The target is an ASCH domain-containing protein from Alphaproteobacteria.

Target sequence: MPAPRDALEHFAFGDSPATADALLALVLQGKKTATCWAASQGLKGSAPNARYVVLDGAGAPRAVIESTELVQRRFDEVPADFAAEEGEGDLSRAHWAAVHEDCFTREGTFAPDMALWCERFRLVEIIGEGADQ

Starting antibody Fv, numbered sequentially along each chain: VH: QVQLQESGPGLVKPSETLSLTCTVSGFSVSSYHWHWVRQAPGKGLEWLGVIYKGGIKGYNTPFTSRLTISVDTSKNQFSLKLSSVTAADTAVYYCARSLDTYIDHWGQGTLVTVSS VL: EIVLTQSPDFQSVTPKEKVTITCRASQSVGSQLHWYQQKPDQSPKLLIKHATILQSGIPSRFSGSGSGTDFTLTINSLEAEDAATYYCQQLYDTPLTFGQGTKLEIK

Predicted complex (target, then binder):
């Protein structure tokens, strides 16, 4: 039985409303199919084949995604295909690393060998503003 | 069993567009990353580009203005177009599969000669 | 762009000898260095993935070692069928690059 949307875990990408909007836009455009976070934060409710509601920067639901892969990797061993699938910039690993080092430094978790949860996902549903109405 | 089969014209005139198709059997084209690699006669391997399973593309720098890689999921194929070819584009062209950072399957290769 | 430099370019070898081929990366690629064998008029074939992991179906006389910038492919007891060109490859970052190749011939 598929879970109704209101029973799913809800989250926003990134660490600010602006970042949440930017990364969500990449998901909606099909340019972002992966995400990662510091393993020190735990699994954050993630599990293989689970579905999640993605929120925009204002906290409104905008998409449903489904986890297709969840693995732990060292930051300095994240492969280039995963980095490209995060959908940012020129899609290079060097760009991915610069952006994520900056993010993890703001969190206080950064080290070159830090463990990350690396998750791949697919877009299942796009939620419009009308869906709340 | 995974099989990759390149097809297309073996002879292309200078300044024209080289067009190749890779037909994939044994797996869905949407489940893997797909590469084009070429090898000029007597030379080494040169990577041209990739289309990742999510549809994201990456091209080697010298080819960014001339190369297009695309996927046709209905035919389980992916393709290469290389415009404005010269004799320097004469090579064996391979299609190849990956899911990690390594290529685990290669097509048999097809020789494309650029000649008037 | 990460440049991979192999050594030697060419080696004439006797069966049963131990052969060592090196690959040096212009920057660290961690363990993301892979090895291929290409026999004359054939497609390349994956031998070693992630520096040290032997691909299924590859004879155990092949092994790989190294991390960071310096990698080695070893053939412990060369057989005649091992006459081929060998390539290292990385996709630690785009673009994907290959080494220039090492050709082994049987004496």
């Amino acid at each position: 039985m598929p879970a109704p949307r209101d029973a799913l875990e809800h989250f926003a990408f990134g660490d600010s409303p602006a970042t949440a909007d930017a990364l969500l836009a990449l998901v909606l455009q099909g340019k972002k199919t992966a995400t990662c976070w510091a393993a020190s934060q735990g699994l954050k409710g993630s599990a293989p084949n689970a579905r999640y509601v993605v929120l925009d920067g204002a906290g409104a639901p905008r998409a449903v995604i489904e986890s297709t892969e969840l693995v732990q990797r060292r930051f300095d061993e994240v492969p280039a295909d995963f980095a490209a699938e995060e959908g940012e910039g020129d899609l290079s690993r060097a760009h991915w690393a610069a952006v994520h080092e900056d993010c993890f430094t703001r969190e206080g978790t950064f080290a070159p060998d830090m463990a990350l949860w690396c998750e791949r996902f697919r877009l299942v549903e796009i939620i419009g503003e009308g869906a709340d109405q | 069993q995974v099989q990759l089969q390149e097809s297309g014209p073996g002879l292309v005139k200078p300044s024209e567009t080289l067009s190749l198709t890779c037909t994939v059997s044994g797996f869905s084209v949407s489940s893997y990353h797909w590469h084009w690699v070429r090898q000029a006669p007597g030379k080494g391997l040169e990577w041209l580009g990739v289309i990742y399973k999510g549809g994201i593309k990456g091209y080697n720098t010298p080819f960014t203005s001339r190369l297009t890689i695309s996927v046709d999921t209905s035919k389980n194929q992916f393709s290469l177009k290389l415009s404005s070819v010269t004799a320097a584009d004469t090579a064996v062209y391979y299609c190849a599969r990956s899911l990690d950072t390594y290529i685990d399957h290669w097509g048999q290769g097809t020789l494309v000669t650029v000649s008037s | 762009e990460i440049v991979l430099t192999q050594s030697p370019d060419f080696q004439s070898v006797t069966p049963k000898e131990k052969v060592t081929i090196t690959c040096r990366a212009s920057q660290s690629v961690g363990s993301q260095l892979h090895w291929y064998q290409q026999k004359p008029d054939q497609s390349p074939k994956l031998l070693i993935k992630h520096a040290t992991i032997l691909q299924s179906g590859i004879p155990s006389r092949f092994s790989g070692s190294g991390s960071g910038t310096d990698f080695t492919l070893t053939i412990n007891s060369l057989e005649a069928e091992d006459a081929a060109t060998y390539y290292c490859q990385q996709l630690y970052d785009t673009p994907l690059t290959f080494g220039q190749g090492t050709k082994l011939e049987i004496k």

All structures and binding outcomes here are model predictions, and experiments might show something different.

## Step 1: light-chain position 31

Light-chain Ser31→Lys sends computed binding sharply down. Serine in this CDR-L1 position hydrogen-bonds to target Glu77 through both backbone and side chain. With lysine, the antibody cannot be placed reliably on the target. A positive charge beside a glutamate looks attractive, but the short reach of the hydroxyl probably matters more.

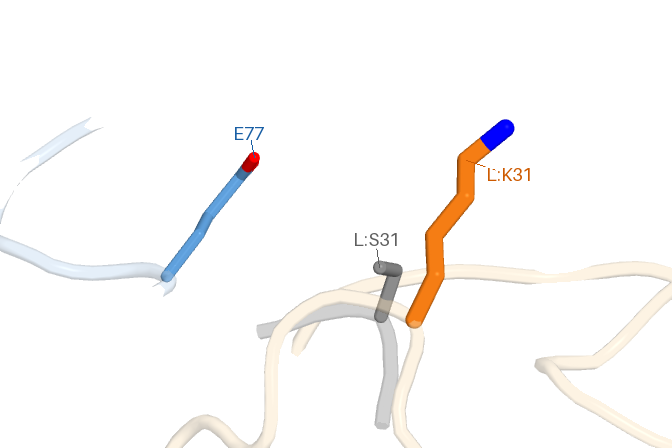
Light-chain Ser31→Lys beside target Glu77, with the old side chain in gray, the new one in orange and the target in blue. In every panel, a dashed line is a polar contact in that particular model; only those that persist from model to model count as bonds in the text.

## Step 2: heavy-chain position 99

Heavy-chain Leu99→Lys leaves predicted affinity essentially unchanged and is not kept. Either side chain only grazes target Asp81, which may explain the tolerance at this CDR-H3 position. Light-chain Ser31 loses its hydrogen bonds to target Glu77, however, and the contacts do not explain why that costs so little.

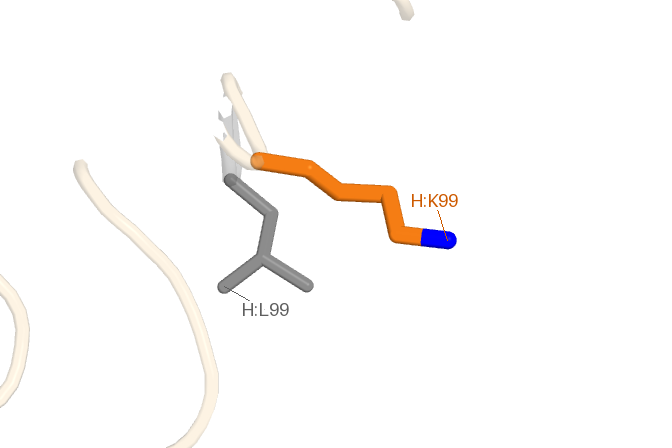
Heavy-chain Leu99→Lys, with no target residue near enough to draw.

## Step 3: light-chain position 92

Light-chain Tyr92→Trp ranks far worse than the parent sequence. This CDR-L3 tyrosine hydrogen-bonds to the backbone of target Asp76 and to target Arg93, against which it also rests. Tryptophan yields no dependable model of the complex. Its larger ring may fit poorly, and it lacks the hydroxyl.

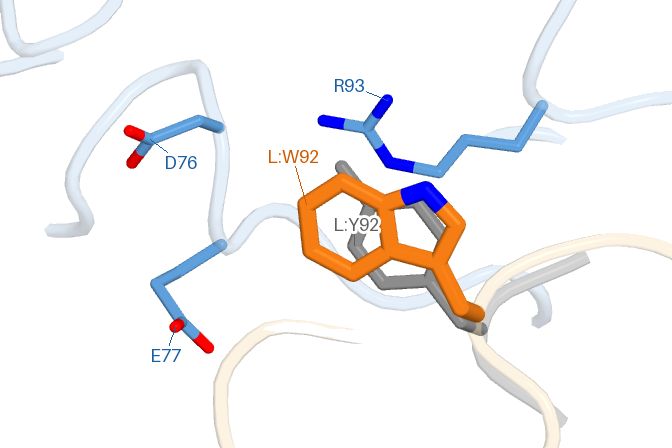
Light-chain Tyr92→Trp overlaid on the parent's pose, with target Asp76, Glu77 and Arg93.

## Step 4: light-chain position 92 again

Light-chain Tyr92→Phe is predicted to impair binding severely, and the binding mode becomes uncertain. Phenylalanine keeps the ring and removes only the hydroxyl. Together with the tryptophan result, this suggests that the site around target Asp76 and Arg93 needs tyrosine's hydrogen bonding.

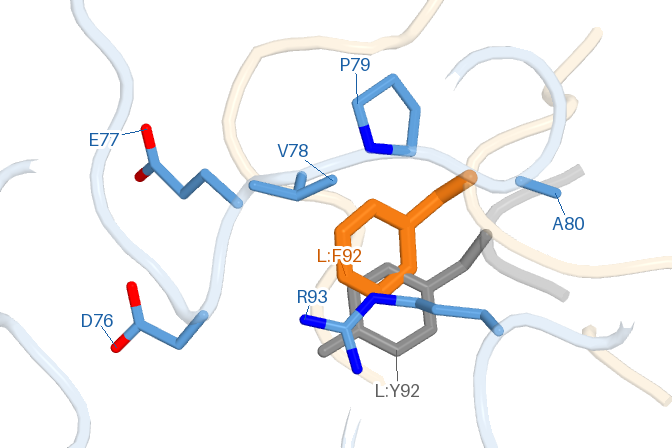
Light-chain Tyr92→Phe near target Asp76 through Ala80 and Arg93.

## Step 5: heavy-chain position 56

With heavy-chain Ile56→Glu, predicted affinity decreases. The CDR-H2 isoleucine lies against target Glu85, so the replacement plausibly trades a packing contact for repulsion between two acids. The variant's structure is too uncertain to confirm this.

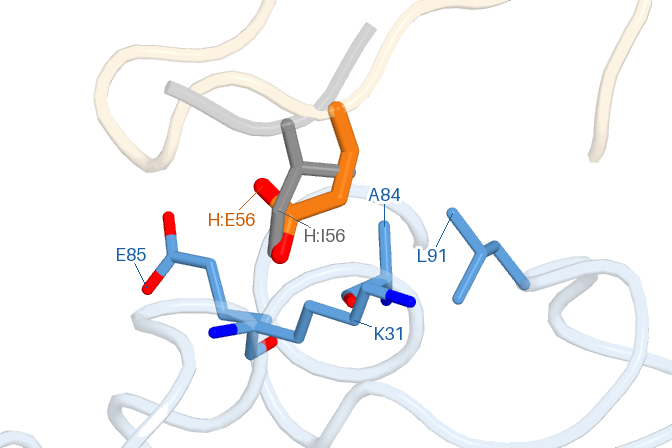
Heavy-chain Ile56→Glu among target Lys31, Ala84, Glu85 and Leu91.

## Step 6: light-chain position 93

Light-chain Asp93→Ser is far inferior by the score. The CDR-L3 aspartate nestles against target Ser92 and Arg93 and hydrogen-bonds to the backbone of Arg93 and Ala94, at the start of a helix. Serine gives no trustworthy placement. Carboxylates suit the exposed amides at a helix's beginning, and a shorter, neutral side chain is probably a poor substitute.

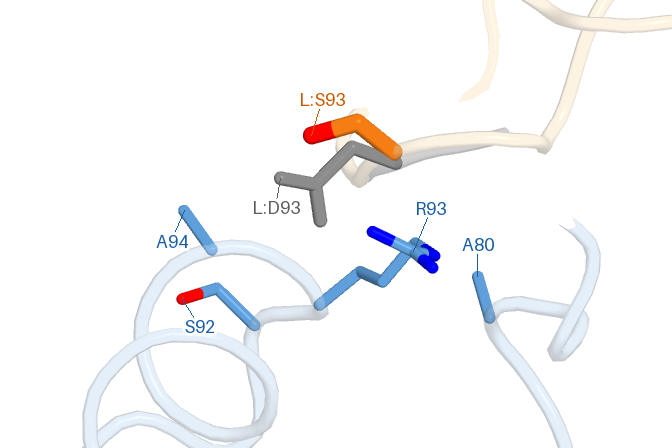
Light-chain Asp93→Ser overlaid on the parent's pose, with target Ala80, Ser92, Arg93 and Ala94.

## Step 7: heavy-chain position 101

Computed binding drops steeply with heavy-chain Thr101→Phe. Threonine in CDR-H3 sits against target Pro79, whereas the phenylalanine variant has no well-defined binding mode. There is likely too little room for a bulky ring. The starting design remains the parent sequence.

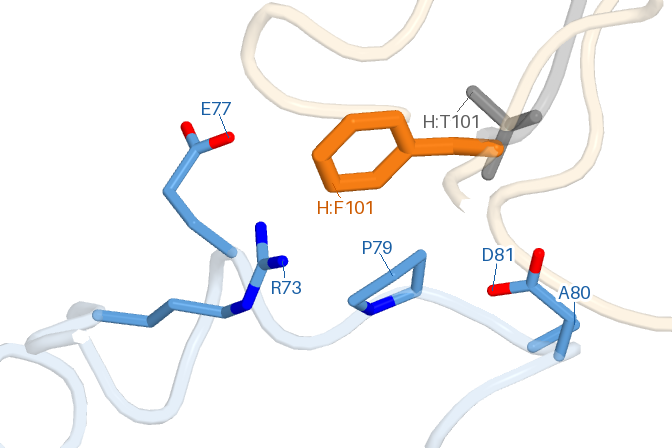
Heavy-chain Thr101→Phe near target Arg73, Glu77, Pro79, Ala80 and Asp81.

## Step 8: light-chain position 91

Light-chain Leu91→Ser ranks better and becomes the parent sequence. Leucine's packing against target Ala80 gives way to a hydrogen bond between the two backbones, and light-chain Tyr92 makes a similar bond to that alanine. The smaller side chain may let CDR-L3 settle closer.

Elsewhere, heavy-chain His33 gains a hydrogen bond to target Glu85. The gains apparently outweigh two costs: light-chain Thr94 leaves target Ser92, and heavy-chain Asp100 approaches the similarly charged target Glu69.

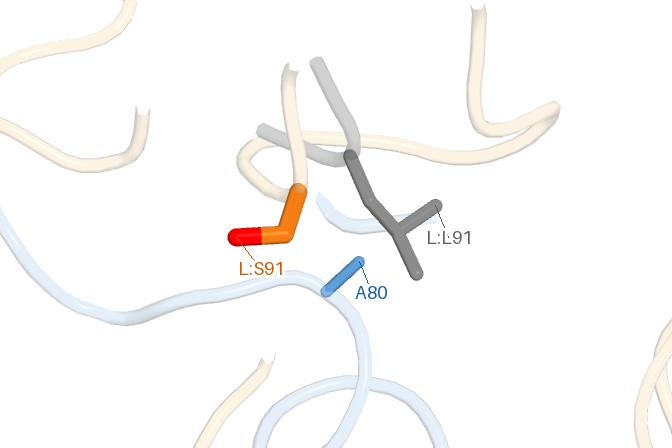
Light-chain Leu91→Ser beside target Ala80.

## Step 9: light-chain position 30

Light-chain Gly30→Ser ranks about level with the parent sequence and is not carried forward. Glycine only brushes target Asp76 and Glu77, while serine packs against Glu77. Meanwhile, heavy-chain Asp100 moves away from target Glu69, but heavy-chain His33 loses its contacts with target Asp81. These changes may cancel.

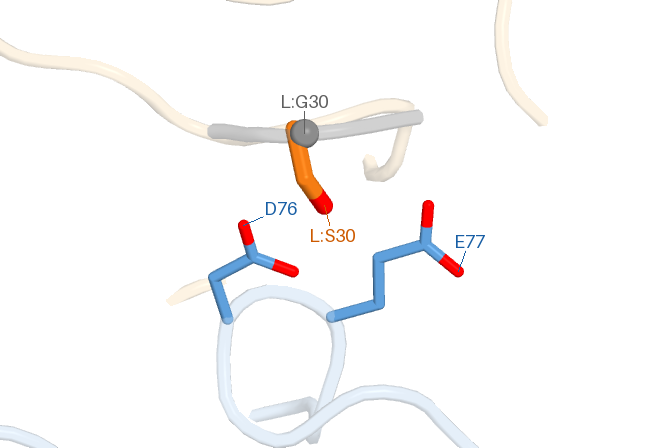
Light-chain Gly30→Ser beside target Asp76 and Glu77.

## Step 10: heavy-chain position 33

Heavy-chain His33→Tyr is predicted to impair binding. The CDR-H1 histidine hydrogen-bonds to target Asp81 and Glu85. Tyrosine keeps the Glu85 bond and the packing against Asp81, but exchanges the Asp81 hydrogen bond for one to target Arg120. The compact histidine may be better suited to bridging the two acids.

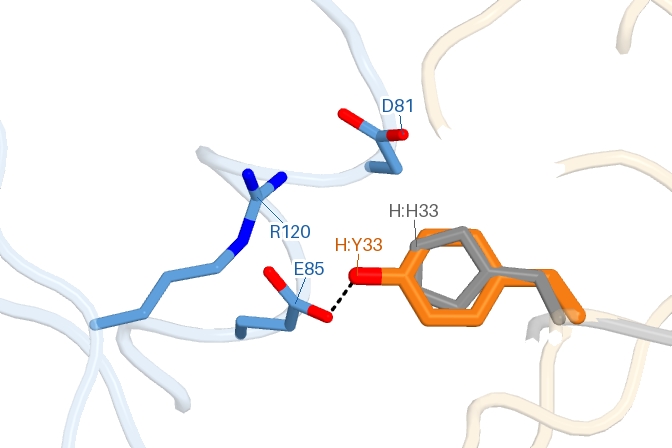
Heavy-chain His33→Tyr with target Asp81, Glu85 and Arg120.

## Step 11: light-chain position 32

Predicted affinity increases with light-chain Gln32→Trp, which joins Leu91→Ser in the parent sequence. Glutamine hydrogen-bonds to the backbone of target Glu77 and leans on target Pro79. Tryptophan preserves both contacts, adds packing against target Arg73 and Glu77, and hydrogen-bonds to the Glu77 side chain. Its broad ring probably helps by covering more surface while still offering a hydrogen-bond donor.

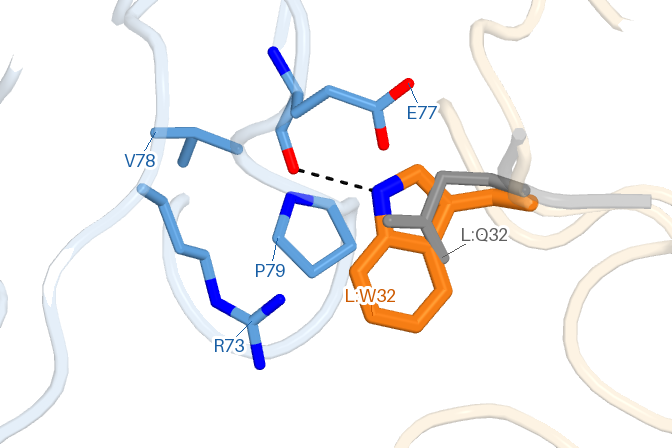
Light-chain Gln32→Trp with target Arg73, Glu77, Val78 and Pro79.

## Step 12: heavy-chain position 101 again

Heavy-chain Thr101→Ser is superior by the score and enters the parent sequence. Threonine by now rests against target Pro79 and Asp81. Serine instead hydrogen-bonds to Asp81 through both backbone and hydroxyl. Removing the methyl group may allow better bonding geometry, consistent with the crowding inferred for phenylalanine.

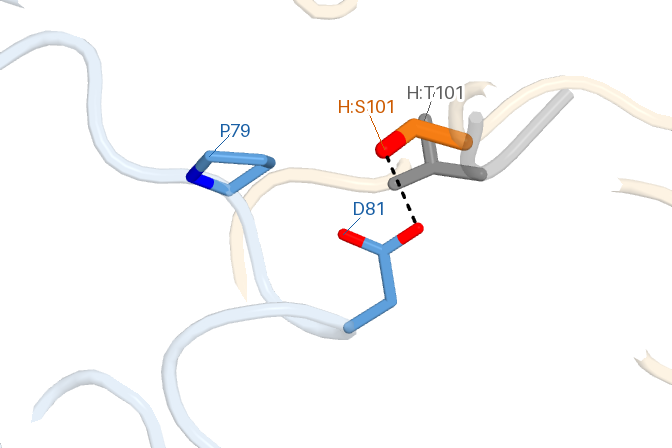
Heavy-chain Thr101→Ser beside target Pro79 and Asp81.

## Step 13: light-chain position 31 with arginine

Light-chain Ser31→Arg ranks worse than the parent sequence. Serine's hydrogen bonds to target Glu77 disappear, as does the bond from light-chain Trp32 to that side chain. Arginine also lies near target Arg73, so repulsion may add to the loss, as it could for lysine.

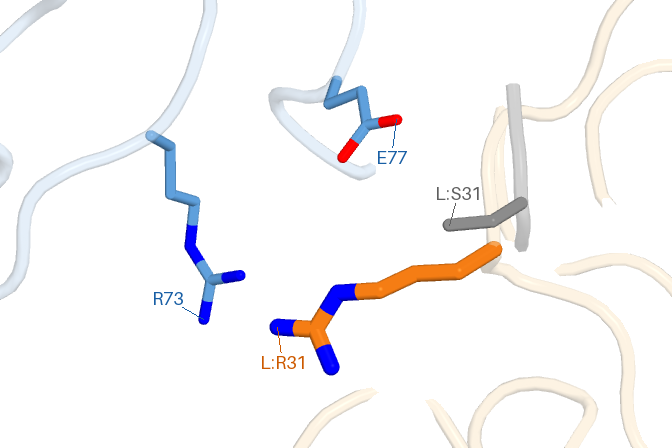
Light-chain Ser31→Arg near target Arg73 and Glu77.

## Step 14: light-chain position 31 with aspartate

With light-chain Ser31→Asp, computed binding goes down sharply. Unlike serine, aspartate makes no lasting target contact, and light-chain Trp32 again loses its bond to the side chain of target Glu77. The two acids may repel each other. Since both charges fare poorly here, the shared problem is probably the loss of a small, neutral hydrogen-bond donor.

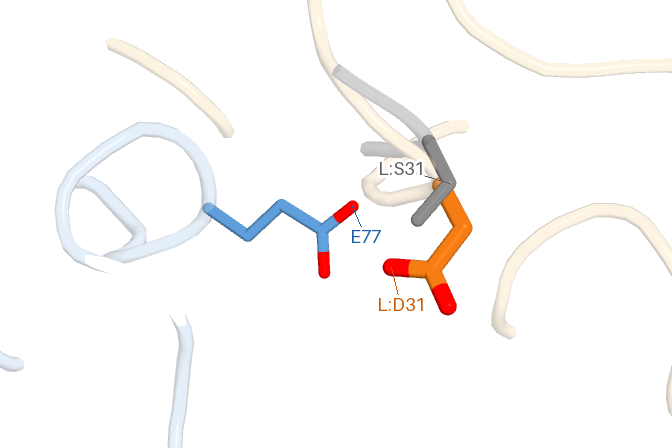
Light-chain Ser31→Asp beside target Glu77.

## What the predictions favor

The best design combines light-chain Leu91→Ser + Gln32→Trp with heavy-chain Thr101→Ser. It ranks far better than the start, and its interface is predicted with confidence.

Final sequence: VH: QVQLQESGPGLVKPSETLSLTCTVSGFSVSSYHWHWVRQAPGKGLEWLGVIYKGGIKGYNTPFTSRLTISVDTSKNQFSLKLSSVTAADTAVYYCARSLDSYIDHWGQGTLVTVSS VL: EIVLTQSPDFQSVTPKEKVTITCRASQSVGSWLHWYQQKPDQSPKLLIKHATILQSGIPSRFSGSGSGTDFTLTINSLEAEDAATYYCQQSYDTPLTFGQGTKLEIK

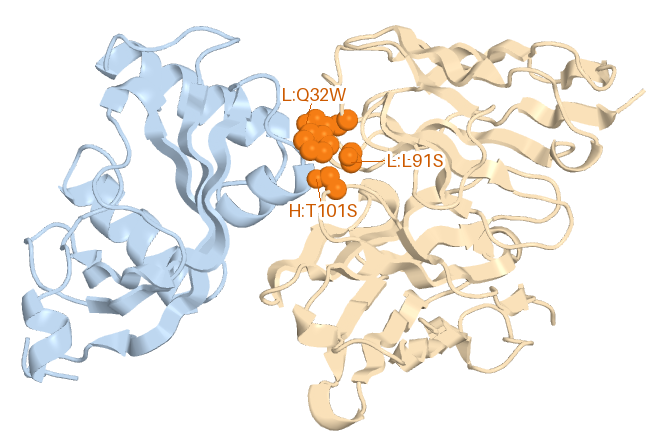
The whole final complex, with the target in pale blue, the binder in pale orange and side chains that differ from the start as orange spheres.

The predictions favor close hydrogen bonding along the target's acidic stretch from Asp76 to Glu85. Small serines suit light-chain position 31, facing target Glu77, light-chain position 91, facing the backbone of target Ala80, and heavy-chain position 101, facing target Asp81. Light-chain position 32 benefits from tryptophan, which covers target Arg73 and Pro79 while bonding to Glu77.

Light-chain position 92 favors tyrosine, with its hydroxyl, at target Asp76 and Arg93, and position 93 favors aspartate at the neighboring helix start. Heavy-chain Tyr52 supplies packing against target Asp81 and Ala84, and heavy-chain Ile56 against target Lys31 and Glu85. Histidine is preferred over tyrosine at heavy-chain position 33, although it is not among the final model's contacts.

The replacements to avoid, by these predictions, are charged residues at light-chain position 31, phenylalanine or tryptophan at light-chain 92, serine at light-chain 93, glutamate at heavy-chain 56 and a bulky ring at heavy-chain 101. Although the site is acidic, none of the added positive charges improves computed binding.